# Editing a minibinder against a gene transfer agent family protein

Target, a gene transfer agent family protein or one domain of it: MKLTDDRGENVTLDISRDELTVLAGGLLTALDLLSRADAAEDLRLHLEAEFHGRVGVSRASATALLTELVGIIQAGEESARA

Starting binder, 63 residues: MSEEEEFREEIRRYRRPMEQMKKLVEEVAESLGGEGREAIVESIESLVDFIESLIEVLEKLHQ

The predicted pose of the binder on its target:
Amino acid sequence: MKLTDDRGENVTLDISRDELTVLAGGLLTALDLLSRADAAEDLRLHLEAEFHGRVGVSRASATALLTELVGIIQAGEESARA
Amino acid sequence: MSEEEEFREEIRRYRRPMEQMKKLVEEVAESLGGEGREAIVESIESLVDFIESLIEVLEKLHQ
């Protein structure tokens, strides 16, 4: 993985599909574990705040990011089969 | 399969991506050493630490 451009707010990474899959898998794992900790409203809100504080983005933003990453991975697999 | 065996298998499924991310951190840290991309390494490490914390919570609740 290489950082090829850094404009502060936006960066460009040169990343392999294997590296992308690992990042998406880790993000999915964290979000799935948050969903499983949903035993009570107070616990869920605490864990969502902890996620935001540790990871630096909200749960909602992380979910949107995961959706985009999965789309990129799936598009690559469809092109390989075509 | 018992509930205990299902729980342990589920935990192994969560630990595998976490271990892959730890390996990715090591590789990224080697490639970024002189370039000042420490924020990327810290972000990945924070996510790994959070996953470990959640797994520990689930293990305690299971017992």

All structures and binding changes here come from computational prediction, with nothing measured at the bench.

The site is mostly helical. Target Val22, Leu23, Gly26, Thr29, Ala30, Leu33 and Leu34 form a largely nonpolar strip, bordered by charged Glu19, Asp32 and Arg36. Alongside lie target Leu47, Glu50, Phe51 and Arg54, while Met1 and the strand residue Leu3 mark one end.

The binder lays two helices across this surface. In the starting model, its first helix contributes Tyr14, Met21 and Leu24, among others, and its second contributes Ile44, Phe50, Ile51 and Leu54. Each mutant is compared with the parent sequence, meaning the best design at that point.

## Y14W

In our computational screen, Y14W is predicted to weaken binding. Binder Tyr14, in the first helix, lies against target Thr29, Asp32, Leu33 and Arg36 and hydrogen-bonds to Asp32. The mutant cannot be placed reliably on the target, so its contacts offer no explanation. The edit is dropped.

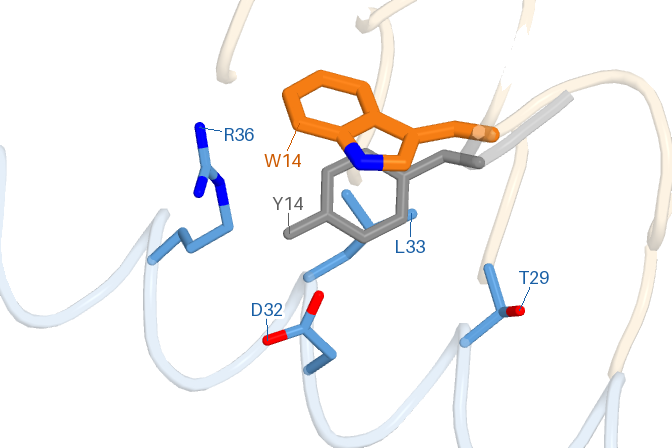
Y14W, with the old side chain in gray, the new one in orange, and target Thr29, Asp32, Leu33 and Arg36 in blue. These views use one predicted model apiece and draw its polar contacts as dashes; the text counts only contacts that most of the models share.

## L24I

The predicted effect of L24I on binding is negative. Binder Leu24, further along the first helix, rests on target Glu19, Val22 and Leu23. Isoleucine is similarly nonpolar but branches closer to the backbone, which may suit this spot less well. That remains a guess, because the mutant's modelled complex is too uncertain to read. Leucine stays.

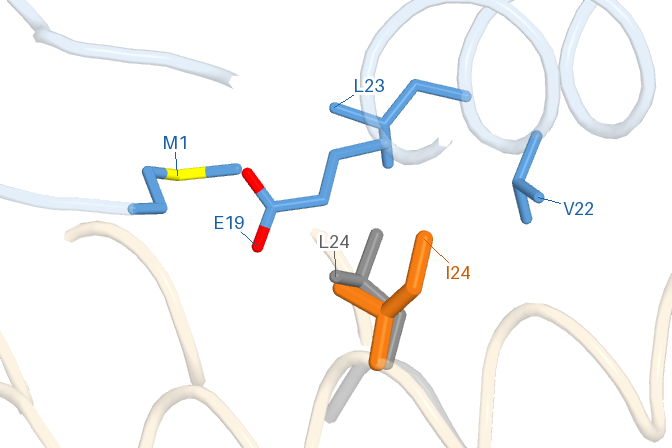
L24I beside target Met1, Glu19, Val22 and Leu23.

## G36V

Due to G36V, the modelled interaction is greatly reinforced. Binder Gly36, early in the second helix, has no lasting contact with the target, whereas valine reaches target Leu3. Elsewhere, binder Leu32 also gains contact with Leu3, and binder Leu47 settles against target Ala30 and Val55.

A nonpolar side chain probably helps cover the target's strand leucine, and replacing a flexible glycine may also steady the helix. The G36V mutant becomes the parent sequence.

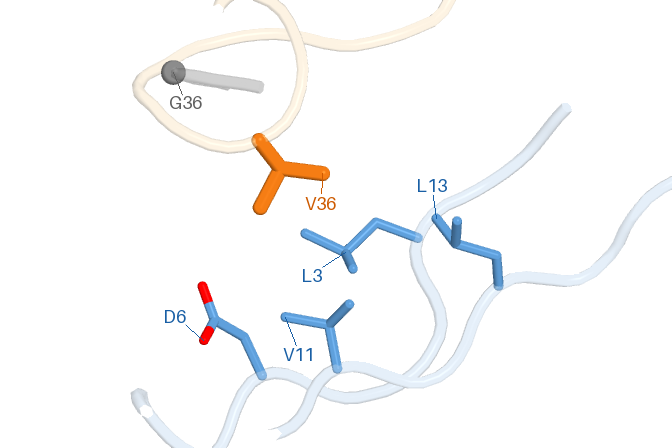
G36V, with the old binder superimposed on the new pose, near target Leu3, Asp6, Val11 and Leu13.

## L32Y

The binder is altered by L32Y, and its predicted grip is much loosened. Binder Leu32, in the loop between the helices, nestles against target Met1, Lys2 and Leu3. Tyrosine still touches Met1 and Lys2 and hydrogen-bonds to their backbone, but gives up Leu3.

Hydrogen bonds from binder Ser31 to target Met1 and from binder Ser53 to target Arg54 also disappear, as does the contact of binder Leu47 with target Val55. The bulky ring seems to shift the binder at a cost its new bonds cannot repay. The edit is dropped.

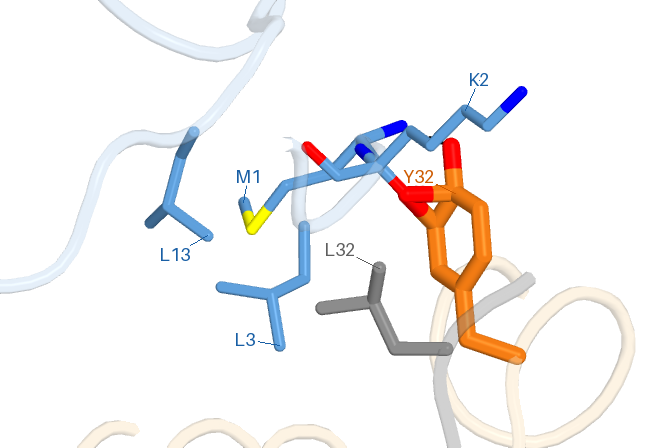
L32Y with target Met1, Lys2, Leu3 and Leu13.

## E45N

The E45N mutant is expected to associate about as readily as the parent sequence. Neither glutamate nor asparagine at this second-helix position keeps a contact with the target, so the lost charge probably matters little to the interface. Binder Glu45 is retained.

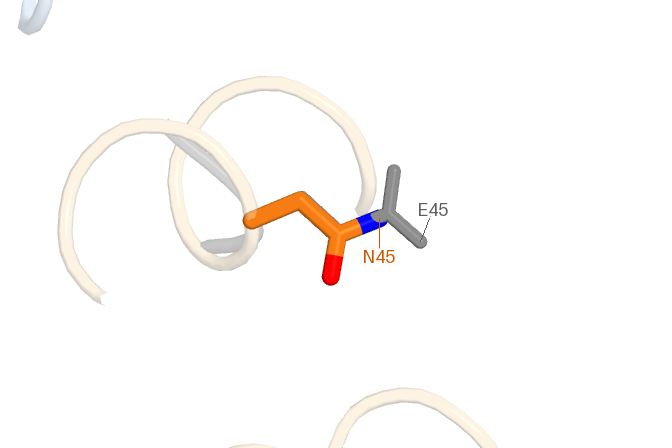
E45N, with no target residue near enough to be drawn.

## L47S

L47S is predicted to weaken binding. Binder Leu47, midway along the second helix, sits against target Ala30 and Val55. Serine only grazes target Arg54 and Val55, and binder Ser53 loses its hydrogen bond to Arg54. A small polar side chain likely leaves this nonpolar patch poorly covered. The parent sequence stands.

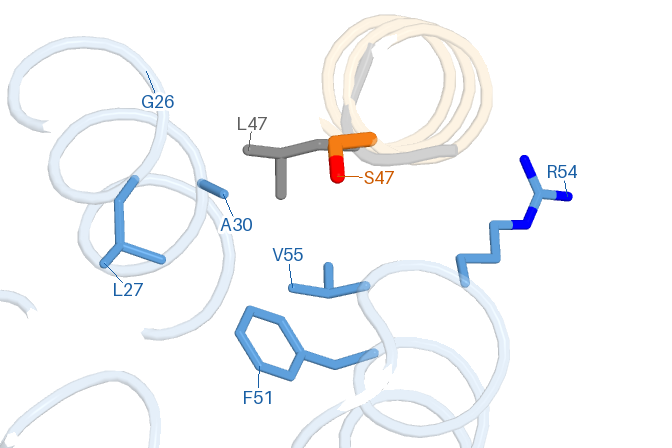
L47S among target Gly26, Leu27, Ala30, Phe51, Arg54 and Val55.

## S31M

The computed effect of S31M on binding is negative. Binder Ser31, at the end of the first helix, hydrogen-bonds to the backbone of target Met1. Methionine lacks the hydroxyl and merely brushes that residue, so it appears to surrender a polar anchor for very little packing. Serine stays.

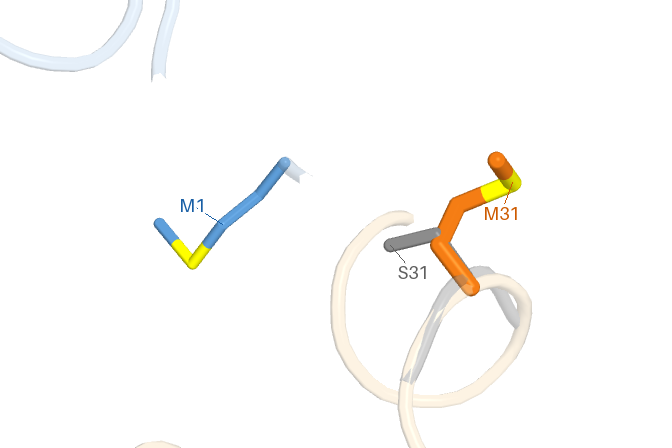
L54A and all later positions aside, S31M is shown next to target Met1.

## L54A

Due to L54A, the predicted interaction is reinforced. Binder Leu54, in the second helix, touches target Leu33, Leu34 and Leu47, and alanine keeps Leu33 and Leu47. Binder Phe50 now also reaches target Ala30 and Leu47, while binder Leu47 trades target Val55 for Leu27.

The gain comes despite lost hydrogen bonds from binder Tyr14 to target Asp32 and from binder Ser53 to target Arg54. The smaller side chain plausibly lets neighbouring nonpolar residues seat more closely. G36V/L54A becomes the parent sequence.

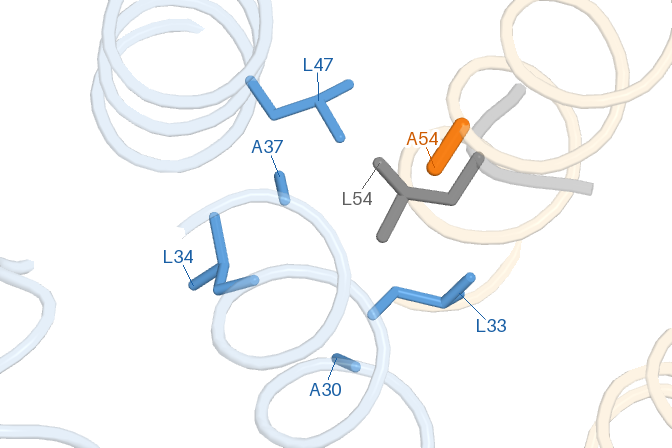
L54A with target Ala30, Leu33, Leu34, Ala37 and Leu47.

## P17N

The binder is altered by P17N, and its modelled grip stays about as it was. Binder Pro17, in the first helix, leans on target Thr29. Asparagine hydrogen-bonds to that threonine and touches target Gly25. Target Asp32 gains a salt bridge with binder Arg13, plus packing and a hydrogen bond with binder Tyr14.

However, packing is lost between binder Glu10 and target Arg36, and between binder Leu47 and target Leu27. These changes may cancel out, and the edit is not kept.

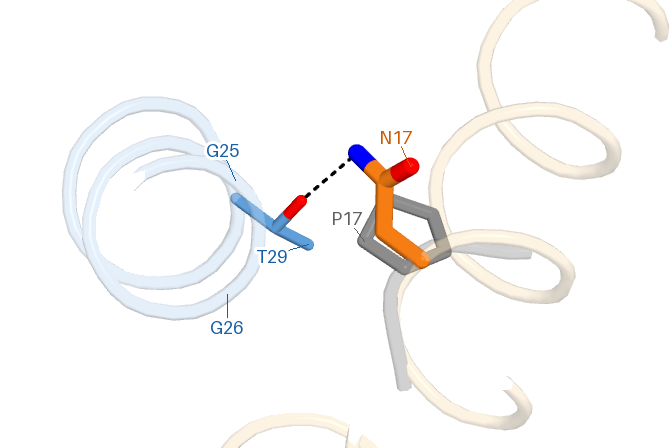
P17N beside target Gly25, Gly26 and Thr29.

## L24K

The L24K mutant is expected to associate far less readily than the parent sequence. Lysine keeps the leucine's contacts with target Glu19 and Val22 but loses Leu23, and it forms no salt bridge with Glu19. Binder Glu10, Gln20 and Ile40 lose their packing against target Arg36, Val22 and Met1, respectively.

Binder Tyr14 picks up contacts with target Asp32 and Arg36, evidently too little to compensate. The likely problem is a charge placed where the target needs nonpolar cover. Leucine is retained.

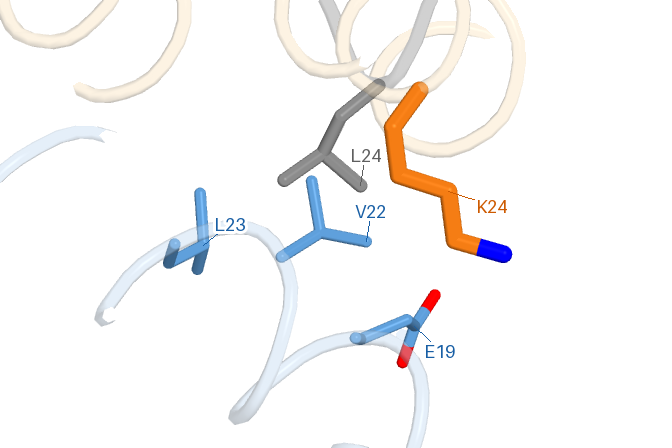
L24K with target Glu19, Val22 and Leu23.

## I40E

In our screen, I40E is predicted to weaken binding sharply. Binder Ile40, in the second helix, lies against target Met1 and Leu13, while glutamate finds no stable partner. Target Met1 also loses its hydrogen bond with binder Ser31 and its packing with binder Leu32.

Binder Arg37 gains contact with target Leu3 and a salt bridge to target Asp6, and binder Glu27 is no longer close to the like charge of target Glu19. Disrupting the nonpolar cluster around target Met1 appears to outweigh these gains. The edit is dropped.

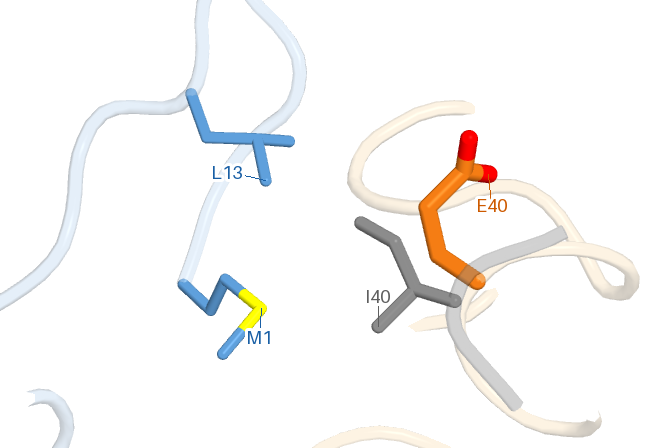
I40E near target Met1 and Leu13.

## Y14W in the G36V/L54A background

The predicted effect of Y14W on this parent sequence is neutral. Binder Tyr14 now touches only target Thr29 and Leu33. Tryptophan keeps both, adds target Arg36 and hydrogen-bonds to target Asp32. Binder Ile55 gains target Leu33, while binder Leu47 loses target Leu27.

The same edit was unfavorable in the starting design, so its effect depends on the surrounding sequence. Perhaps a binder better anchored elsewhere can accommodate the larger ring. Tyrosine stays.

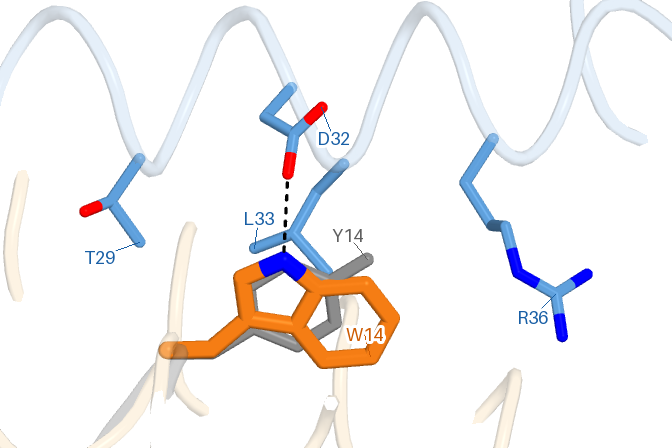
Y14W in the G36V/L54A binder, with target Thr29, Asp32, Leu33 and Arg36.

## Y14H

Due to Y14H, the modelled interaction is undermined. Histidine keeps target Thr29 and Leu33 and adds packing and a hydrogen bond with target Asp32, while binder Ile55 reaches Leu33. However, binder Pro17, Leu47 and Leu58 lose target Thr29, Leu27 and Arg36, respectively, and binder Glu10 comes near the like charge of Asp32.

Tryptophan also bonds to target Asp32 without a net benefit, so that bond seems to be worth little. The smaller, more polar histidine ring may support the surrounding packing less well. The edit is not kept.

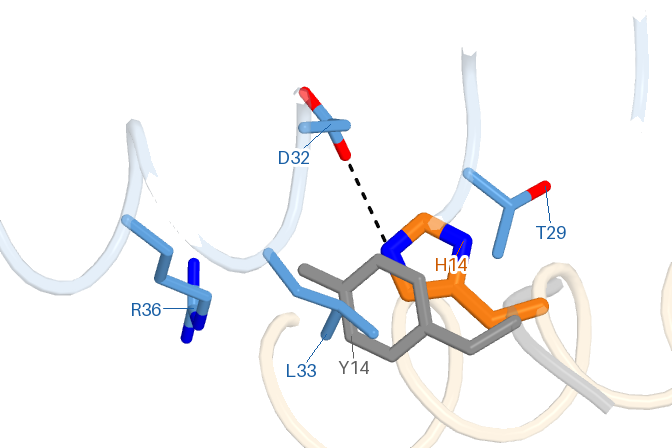
Y14H beside target Thr29, Asp32, Leu33 and Arg36.

## A29K

The binder is altered by A29K, and its predicted grip is essentially unchanged. Neither alanine nor lysine at this position late in the first helix engages the target consistently, which probably explains why the added charge is tolerated. The parent sequence stands.

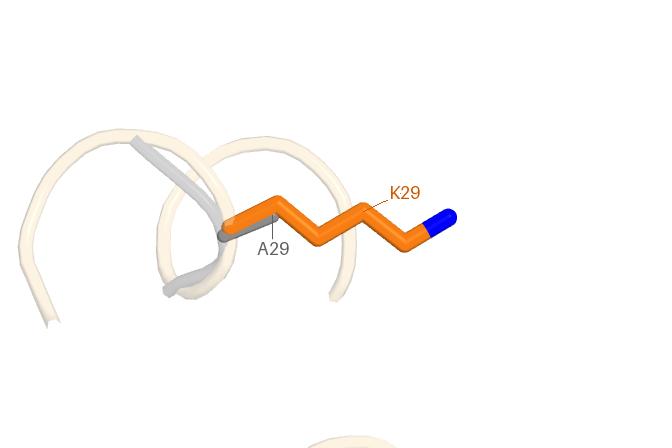
A29K, with no target residue within drawing range.

## D49E

The D49E mutant is expected to associate about as readily as the parent sequence. Binder Asp49, in the second helix, touches target Arg54, and the longer glutamate forms a salt bridge with it. Such pairs often add little where water competes for both charges, which may be the case here. Aspartate is retained.

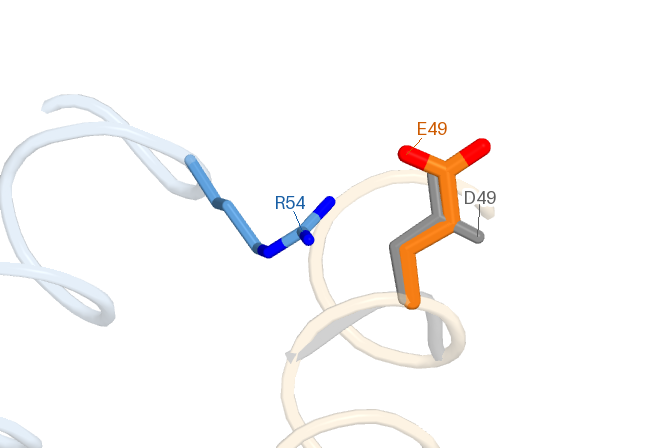
D49E next to target Arg54.

## S31D

S31D is predicted to leave binding about unchanged. Aspartate preserves the hydrogen bond that binder Ser31 makes to the backbone of target Met1, although it brings a like charge near target Glu19. Taken with S31M, this suggests that the position needs a short polar side chain able to keep that bond. The edit is not carried forward.

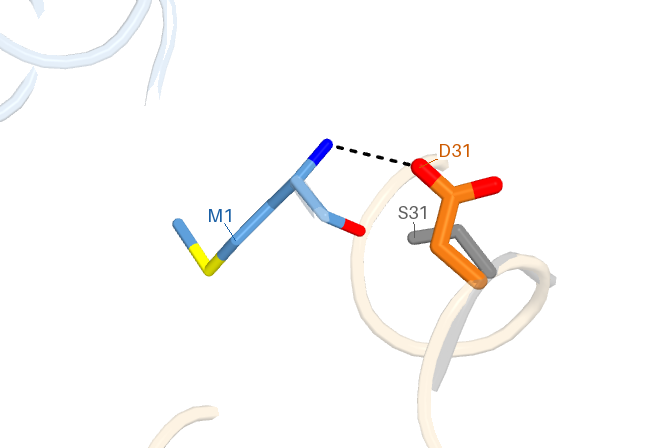
S31D beside target Met1.

## The final design and what the target wants

The best design overall is G36V/L54A: MSEEEEFREEIRRYRRPMEQMKKLVEEVAESLGGEVREAIVESIESLVDFIESAIEVLEKLHQ

It is predicted to bind far better than the starting binder, and its interface is modelled with confidence.

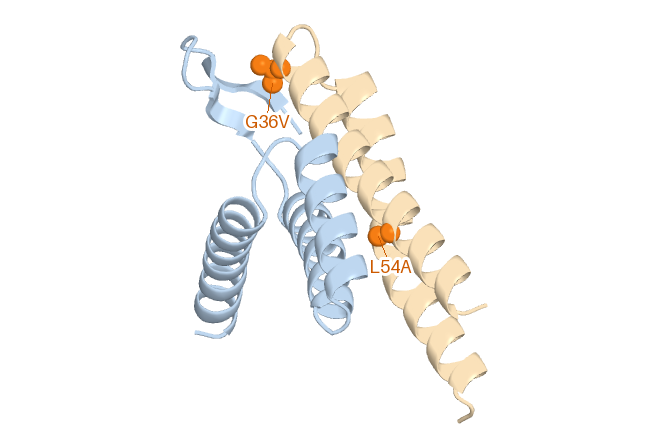
The whole final complex, with the target in pale blue, the binder in pale orange, and binder Val36 and Ala54 as orange spheres.

The predictions favor a continuous nonpolar face along the target's helices. Binder Met21, Leu24 and Ile44 cover the region around target Val22, Leu23 and Gly26, while binder Leu47, Phe50 and Ile51 surround target Ala30. Of these binder positions, only 24 and 47 are probed by edits, and both do best with leucine. At binder position 54, alanine is preferred to leucine, apparently because it leaves its neighbours room to pack.

Around target Met1, Leu3 and Leu13, the predictions favor aliphatic side chains on the binder: Leu32, Val36 and Ile40, with the valine giving the largest gain. Beside them, binder position 31 suits a short hydrogen-bonding residue such as serine or aspartate. Toward the other end, binder position 14 suits tyrosine, with tryptophan tolerated in the final background.

The changes to avoid, by these predictions, are lysine or isoleucine at binder position 24, an acidic residue at 40, a bulky ring at 32, serine at 47, methionine at 31 and histidine at 14. Binder positions 29 and 45 lie off the interface and tolerate the charge changes tried. Added hydrogen bonds and salt bridges bring no net predicted gain in these mutants, so well-fitted nonpolar packing deserves priority.